An arginine projects from a short strand of the target, archaeal large ribosomal subunit protein uL24, in a site that also takes in several loops and the C-terminal helix. The starting minibinder, 84 residues long, lay across this site with two helices. All structures and outcomes here were computed, so the binding effects are predictions, however plausible, and were never measured.

Target sequence: MVRVRSSHPRKQRKFLYNMPKHLARHTFTVRLDPEKYGDLPVKRVVVRKGDTVKIIRGGLKGHEGKVLKVSLKKRRLTVEGATLQKPDGKLVARWIHPSNVVITKLDLSDPLRKEKFKMLKEEGE

Starting binder: SEHERRMAEDIQLIKVPMRLLRTAIRRLQAVLAAEGEMDPDDHRGAIAFYRGLIGYIIGDIEAATDILETTAREYIEELRRKNQ

Folding the sequences together gives this model.
Amino acid sequence: MVRVRSSHPRKQRKFLYNMPKHLARHTFTVRLDPEKYGDLPVKRVVVRKGDTVKIIRGGLKGHEGKVLKVSLKKRRLTVEGATLQKPDGKLVARWIHPSNVVITKLDLSDPLRKEKFKMLKEEGE
Amino acid sequence: SEHERRMAEDIQLIKVPMRLLRTAIRRLQAVLAAEGEMDPDDHRGAIAFYRGLIGYIIGDIEAATDILETTAREYIEELRRKNQ
Repeated sequence: MVRVRSSHPRKQRKFLYNMPKHLARHTFTVRLDPEKYGDLPVKRVVVRKGDTVKIIRGGLKGHEGKVLKVSLKKRRLTVEGATLQKPDGKLVARWIHPSNVVITKLDLSDPLRKEKFKMLKEEGE
Repeated sequence: SEHERRMAEDIQLIKVPMRLLRTAIRRLQAVLAAEGEMDPDDHRGAIAFYRGLIGYIIGDIEAATDILETTAREYIEELRRKNQ
């Protein structure tokens, strides 16, 4: 016999949850530089490739560059120009813990992110 | 304590985007109500944009929840050590 499931709860939950949920559970946050973003109502944001960060601890303290990779598995990121020289002379990227960096410039080329941060700024007013 | 301060920050990571979610939903509702008052291609694009924005904000909430859960587990573990 016919089984019509146009409003089946499992289908609705799958549709509502599929797009951003799976990606969002594997992202991590980085502190915003309070000098640059102290006016926002949050102090941490989900970091993206292309954000400019400054290293605040360790041997590369003071180095500023764009985030090149974000590894959810390692829960670490790489920064433009932040490398190690291996004994064989090759350069490899340093995997940096997010607690050791702050975001100094957000990459707002994604219009959804741009609108979200515009809304965040309005919320803080 | 350090963990209590971190949990307060983590809660803000949840509370603020929850309010943004409400605003984004209201904006989508306004776009839906404006059918016939704008170019159909612009209307379709606006719907898709706000649906995407809502999903993005939901993703931020989910990430913040994971962080808060981690901070809370660390705090509970520290309290257990202090009680030994």

Initially, binder helix 1 ran from the target's R44 to its M119 and E123, while helix 2 rested against target L112, E115 and K116. Every substitution below was made in the binder, starting from the current lead, the best design up to that point.

## Step 1: positions 27 and 56

Once R27->K and Y56->E were made, the predicted interaction with the target was undermined. No reliable pose emerged. In the starting design, R27 on helix 1 formed salt bridges with target E115 and E122, while Y56 on helix 2 hydrogen-bonded to target R48 and lay against L112, R113 and K116. Lysine keeps the charge but offers fewer hydrogen bonds, and glutamate lacks the ring, though neither could be blamed alone. The starting design remained the current lead.

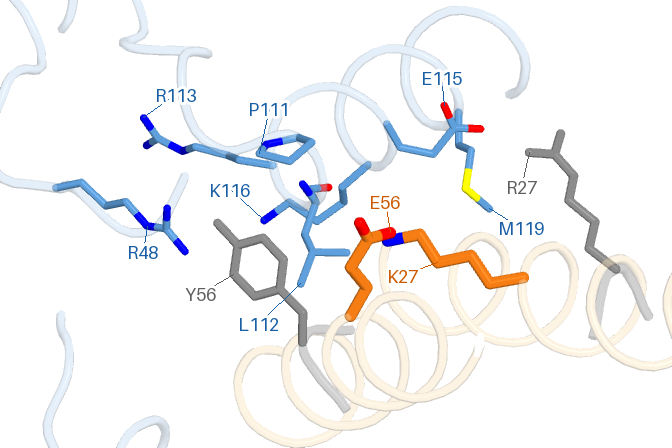
Y56->E and R27->K on the earlier pose near target R48, L112, E115 and K116, with old side chains gray, new ones orange and target residues blue. In every panel, a dashed line is a polar contact in that particular model; the description keeps to bonds found in a majority of the models.

## Step 2: positions 52 and 67

Computationally, the binder carrying G52->Y and I67->D bound far more favorably than the current lead. On helix 2, G52 had only grazed target L112, whereas tyrosine packed against it. I67 had scarcely reached target T29, but aspartate hydrogen-bonded to it and formed salt bridges with target R44 and R75. The pose shifted, and binder L13 gained contact with target V42. Covering a leucine and pairing an acid with arginines both plausibly helped. Both substitutions were carried forward.

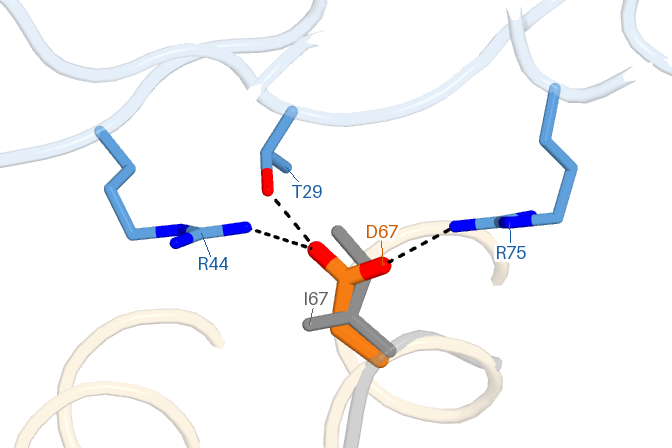
I67->D beside target T29, R44 and R75, with the old binder placed on the new pose.

## Step 3: positions 13, 52 and 53

Carrying L13->H, Y52->F and L53->E, the modelled complex appeared much less stable than the current lead. The binder found no dependable placement. Its L13 had packed against target V42 and R44, Y52 against L112, and L53 against K116. Phenylalanine preserves the ring, so making two packing leucines polar seemed the likelier problem, although the effects were not separated. All three were discarded.

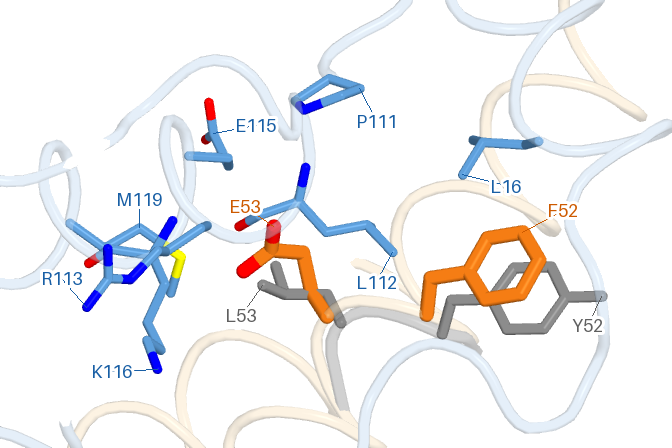
Y52->F and L53->E on the earlier pose, near target L112, E115 and K116.

## Step 4: positions 9 and 41

The E9->A, D41->N variant showed sharply reduced predicted binding. Its position on the target was left uncertain. Binder E9, on helix 1, had formed a salt bridge with target R31, and binder D41, on helix 2, had lightly brushed target R13 and Y17. Each substitution removed a negative charge near an arginine, which may have weakened the attraction to this largely basic surface. The current lead kept both acids.

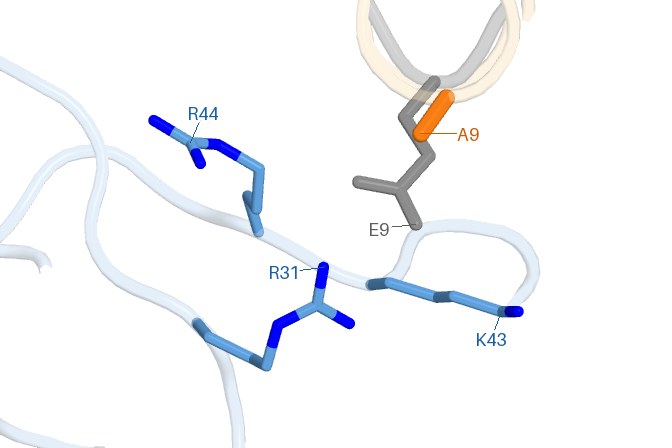
E9->A on the earlier pose, with target R31, K43 and R44.

## Step 5: positions 59 and 63

With G59->Y and A63->S, computed binding came out far weaker than for the current lead. G59 on helix 2 had just reached target H26. Tyrosine hydrogen-bonded to the backbone of target A24 and to T27, also packing on the latter. A63 had skimmed target H26, T27, T29 and V46, while serine skimmed only T27 and V46. The new contacts did not explain the loss, but the pose moved, so the large ring may have pushed the helix out of place. Neither was kept.

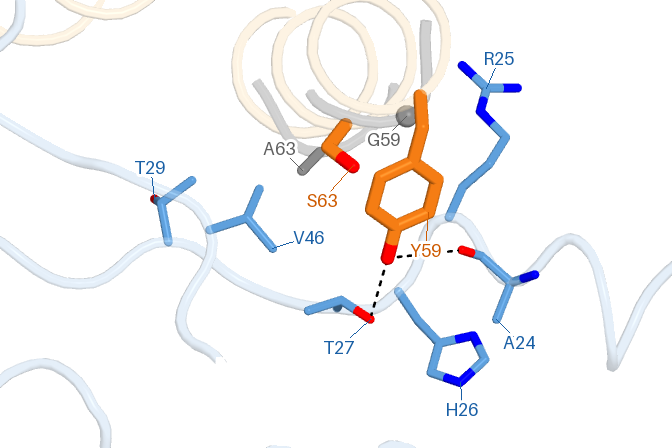
G59->Y and A63->S beside target A24, H26, T27 and V46.

## Step 6: positions 50 and 56

Once Y50->F and Y56->A were made, the predicted interaction stayed about as it was in the current lead. Y50 had no consistent partner, while phenylalanine reached target M1. Y56 had rested on target L112, and alanine lost that contact. Either the two changes offset each other or the ring at 56 mattered little in this pose, so its loss need not explain step 1. The current lead was unchanged.

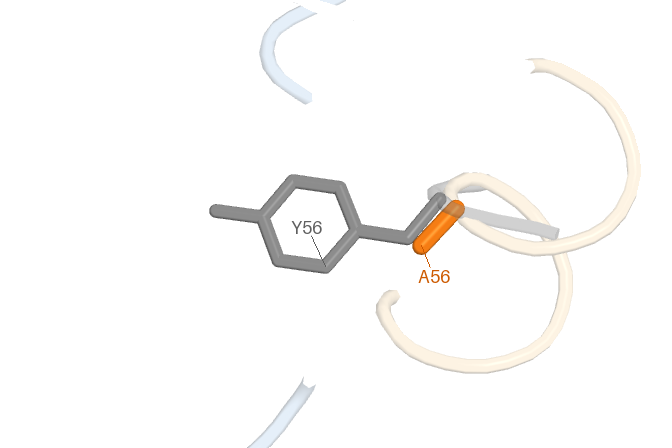
Y56->A, with the old binder placed on the new pose and no target residue close enough to draw.

## Step 7: positions 20 and 49

Computationally, the binder carrying L20->S and F49->W bound much less favorably than the current lead. It could not be placed with confidence. Binder L20 had sat against target M119, L120 and E123, and F49 against target L16, L112 and E115. Serine is probably too small and polar to cover the first patch, and tryptophan may be too bulky for the second. Either could have been responsible, and both were dropped.

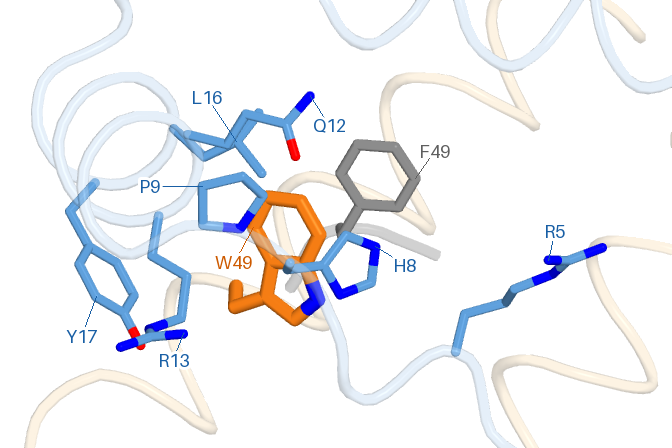
F49->W on the earlier pose, near target Q12, R13, L16 and Y17.

## Step 8: positions 3, 13 and 50

Carrying H3->K, L13->A and Y50->N, the predicted complex appeared far less stable than the current lead. No trustworthy pose was obtained. Binder H3 and Y50 had made no lasting target contacts, whereas L13 lay against target V42 and R44. Shortening that leucine was therefore the most obvious suspect, though effects on the binder's own fold could not be excluded. The variant was set aside.

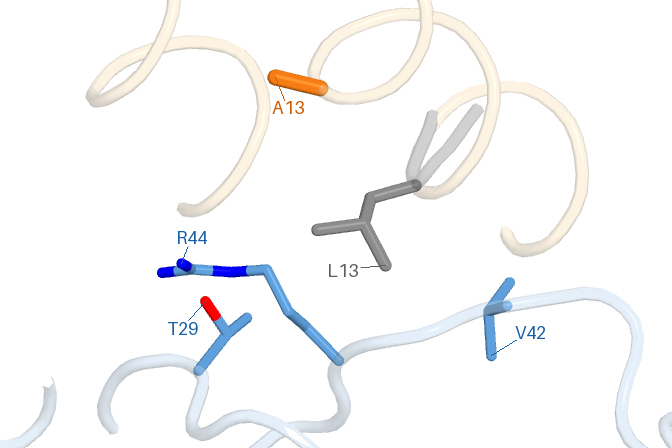
L13->A on the earlier pose, beside target T29, V42 and R44.

## Step 9: positions 19 and 48

The R19->N, A48->M variant showed essentially unchanged predicted binding. Binder R19 on helix 1 had formed a salt bridge with target E123, and asparagine instead hydrogen-bonded to and packed against the same glutamate. Methionine reached target L16 from helix 2, where alanine had no regular contact. A neutral polar partner for E123 thus seemed acceptable, at least alongside the added packing. The current lead was retained.

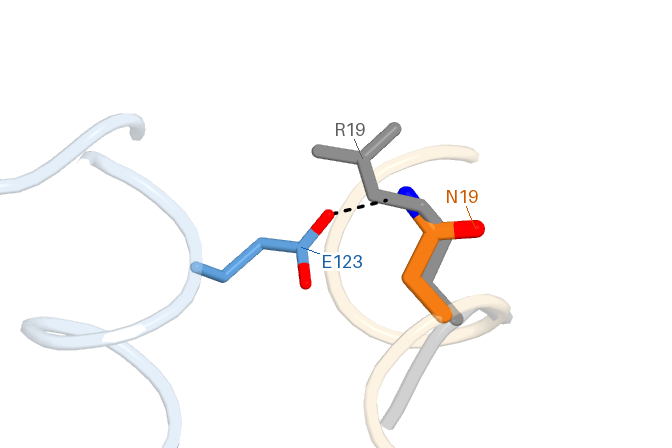
R19->N beside target E123.

## Step 10: positions 19 and 49

With R19->Y and F49->M, predicted binding came out much weaker than for the current lead. Unlike arginine or asparagine, tyrosine at 19 held no contact with target E123. Methionine merely grazed target L112, where F49 had packed on L16, L112 and E115. Binder L53 gained target M119, but L20 lost E123. The flexible methionine probably filled the space less well than the ring, and losing the polar link may have added to the cost. Both were rejected.

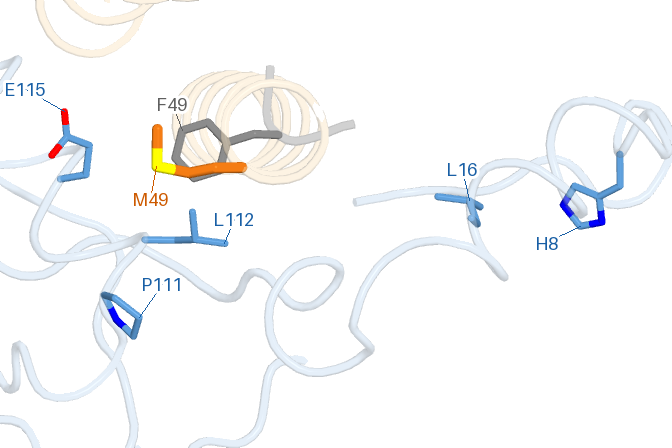
F49->M near target L16, P111, L112 and E115.

## Step 11: positions 13, 27 and 50

Once L13->M, R27->F and Y50->K were made, the modelled interaction was severely undermined. No convincing pose remained. Phenylalanine cannot reproduce the salt bridges of binder R27 with target E115 and E122, and methionine may fit target V42 and R44 differently from leucine. Y50 had no stable contact to lose. Every variant altering 13 or 27 had now fared worse, but always in company with other substitutions. The current lead stood.

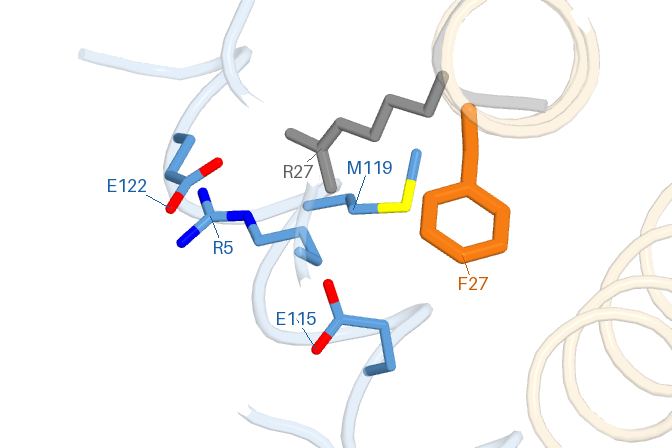
R27->F on the earlier pose, near target E115, M119 and E122.

## Step 12: positions 10 and 63

Computationally, the binder carrying D10->L and A63->T bound more favorably than the current lead. D10 on helix 1 had no persistent partner, whereas leucine packed on target T29 and R44. Threonine turned the glancing contacts of A63 into packing on target F28 and V46, perhaps through the methyl group that serine lacked in step 5. Elsewhere, binder E2 gained a salt bridge with target R57, E9 packed on R44, and binder R5 came near the like-charged target R31. Closer nonpolar contact probably helped, and both substitutions were carried forward.

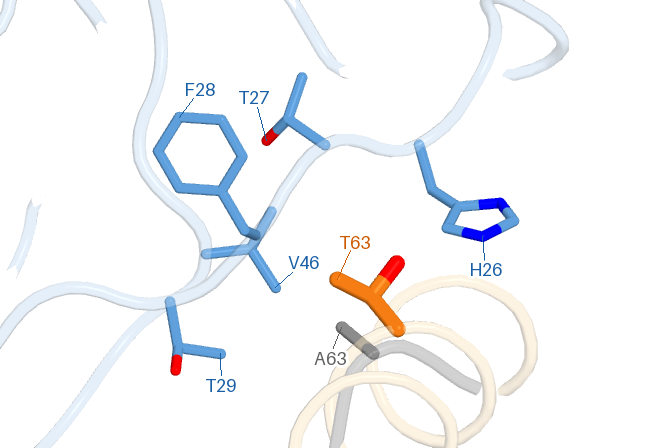
A63->T among target H26, T27, F28, T29 and V46.

## Step 13: position 67

Carrying D67->R, the computed complex appeared far less stable than the current lead. Aspartate had packed on target F28 and T29, hydrogen-bonded to the backbone and side chain of T29, and paired with R75. Arginine lost all of this and put its positive charge near target R44. The pose shifted, and binder E2 lost target R57. New hydrogen bonds from binder Y52 to the backbone of target L16 and from Y56 to target R48 evidently did not compensate. This lone substitution supported the value of an acid here, and D67 stayed.

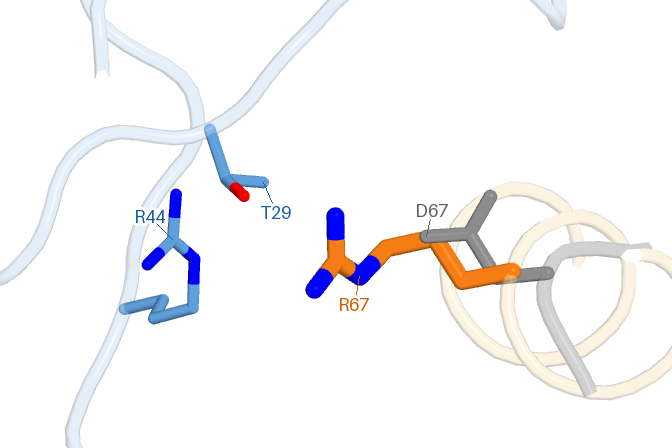
D67->R near target T29 and R44, with the old binder placed on the new pose.

## Step 14: positions 5, 6 and 70

The R5->E, R6->T, T70->I variant showed improved predicted binding. On helix 1, R5 had sat near target R31, and R6 against target R44, each facing its own charge. Glutamate made no steady contact and threonine only brushed R44, suggesting relief from repulsion. On helix 2, isoleucine packed on target R75, which T70 had not engaged. Binder I57 also gained target K116, while F49 lost target F15. The credit could not be divided, and all three entered the current lead.

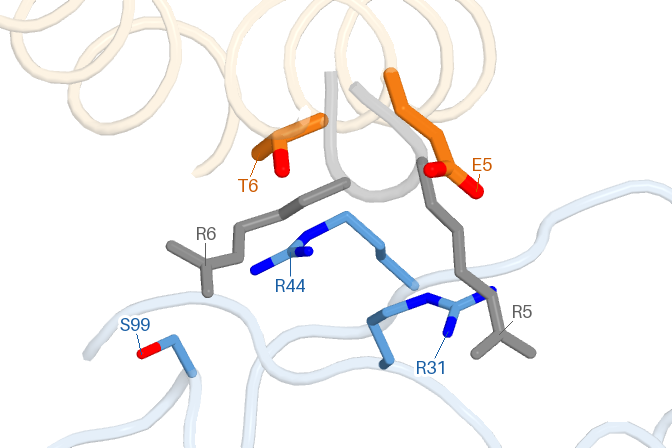
R6->T and R5->E near target R31, R44 and S99.

## Step 15: positions 16, 24 and 57

With V16->I, A24->Q and I57->V, modelled binding came out far weaker than for the current lead. Binder V16 had packed on target P41 and V42, A24 had grazed M119, and I57 had packed on K116. None of the replacements kept a steady contact. The pose shifted, separating binder R27 from target E115 and E122, and F49 from P111. Even modest size changes may have upset the seating of the helices. None was carried forward.

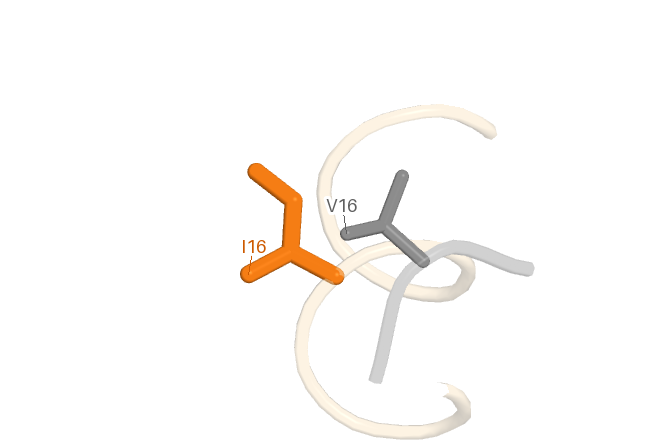
V16->I, with the old binder placed on the new pose and no target residue near enough to show.

## Step 16: position 17

Once P17->D was made, the predicted interaction was strengthened. Proline on helix 1 had no regular target contact, whereas aspartate formed a salt bridge with target K116. Binder L20 also gained packing on K116, while L13 lost target T29. The new charge pair was a likely cause, though removing a proline may also have steadied the helix. The substitution was kept.

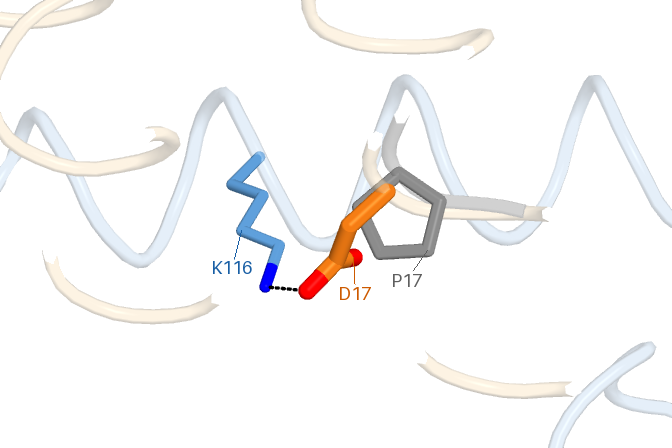
P17->D beside target K116.

## What the predictions favor

The design from step 16 was the best overall, with a confidently modelled interface and far better predicted binding than the start. It carried R5->E, R6->T, D10->L, P17->D, G52->Y, A63->T, I67->D and T70->I.

Final binder: SEHEETMAELIQLIKVDMRLLRTAIRRLQAVLAAEGEMDPDDHRGAIAFYRYLIGYIIGDIETATDDLEITAREYIEELRRKNQ

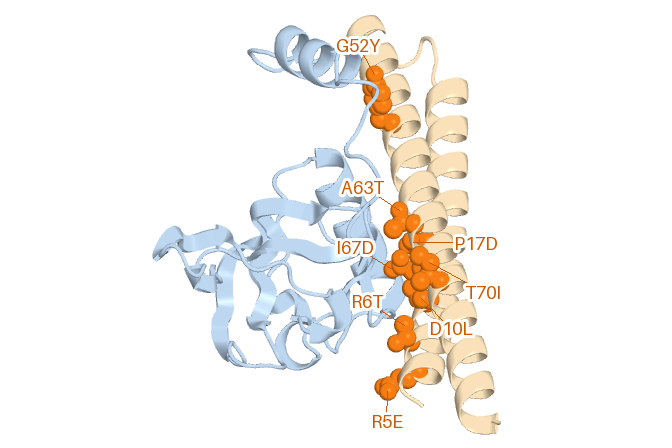
The final complex, with the target pale blue, the binder pale orange and side chains that differ from the start as orange spheres.

The predictions favored acids facing the target's basic residues. The clearest cases, each tested alone, were binder D67 beside target T29 and R75, and D17 beside K116. Binder E2, E9, D41 and D60 also paired with target R57, R31 and R44, R13, and K116, respectively. The acidic side of the target's last helix suited the reverse, with binder R27 meeting E115 and E122, and arginine or possibly asparagine at 19 meeting E123.

Between these charges, the models favored closely fitting, mostly nonpolar side chains, though this evidence came from combined substitutions. Binder L10, L13 and V16 covered the target around T29, P41, V42 and R44, while L20 covered M119 and L120. Binder F49, Y52 and L53 gathered around target L112, I57 lay on K116, T63 on F28 and V46, and I70 on R75.

The predictions argued against positive charge near target R31, R44 and R75. More tentatively, they disfavored stripping the binder's interface acids, shrinking its packing leucines or making them polar, resizing V16, F49 or I57, and placing a bulky ring at binder position 59.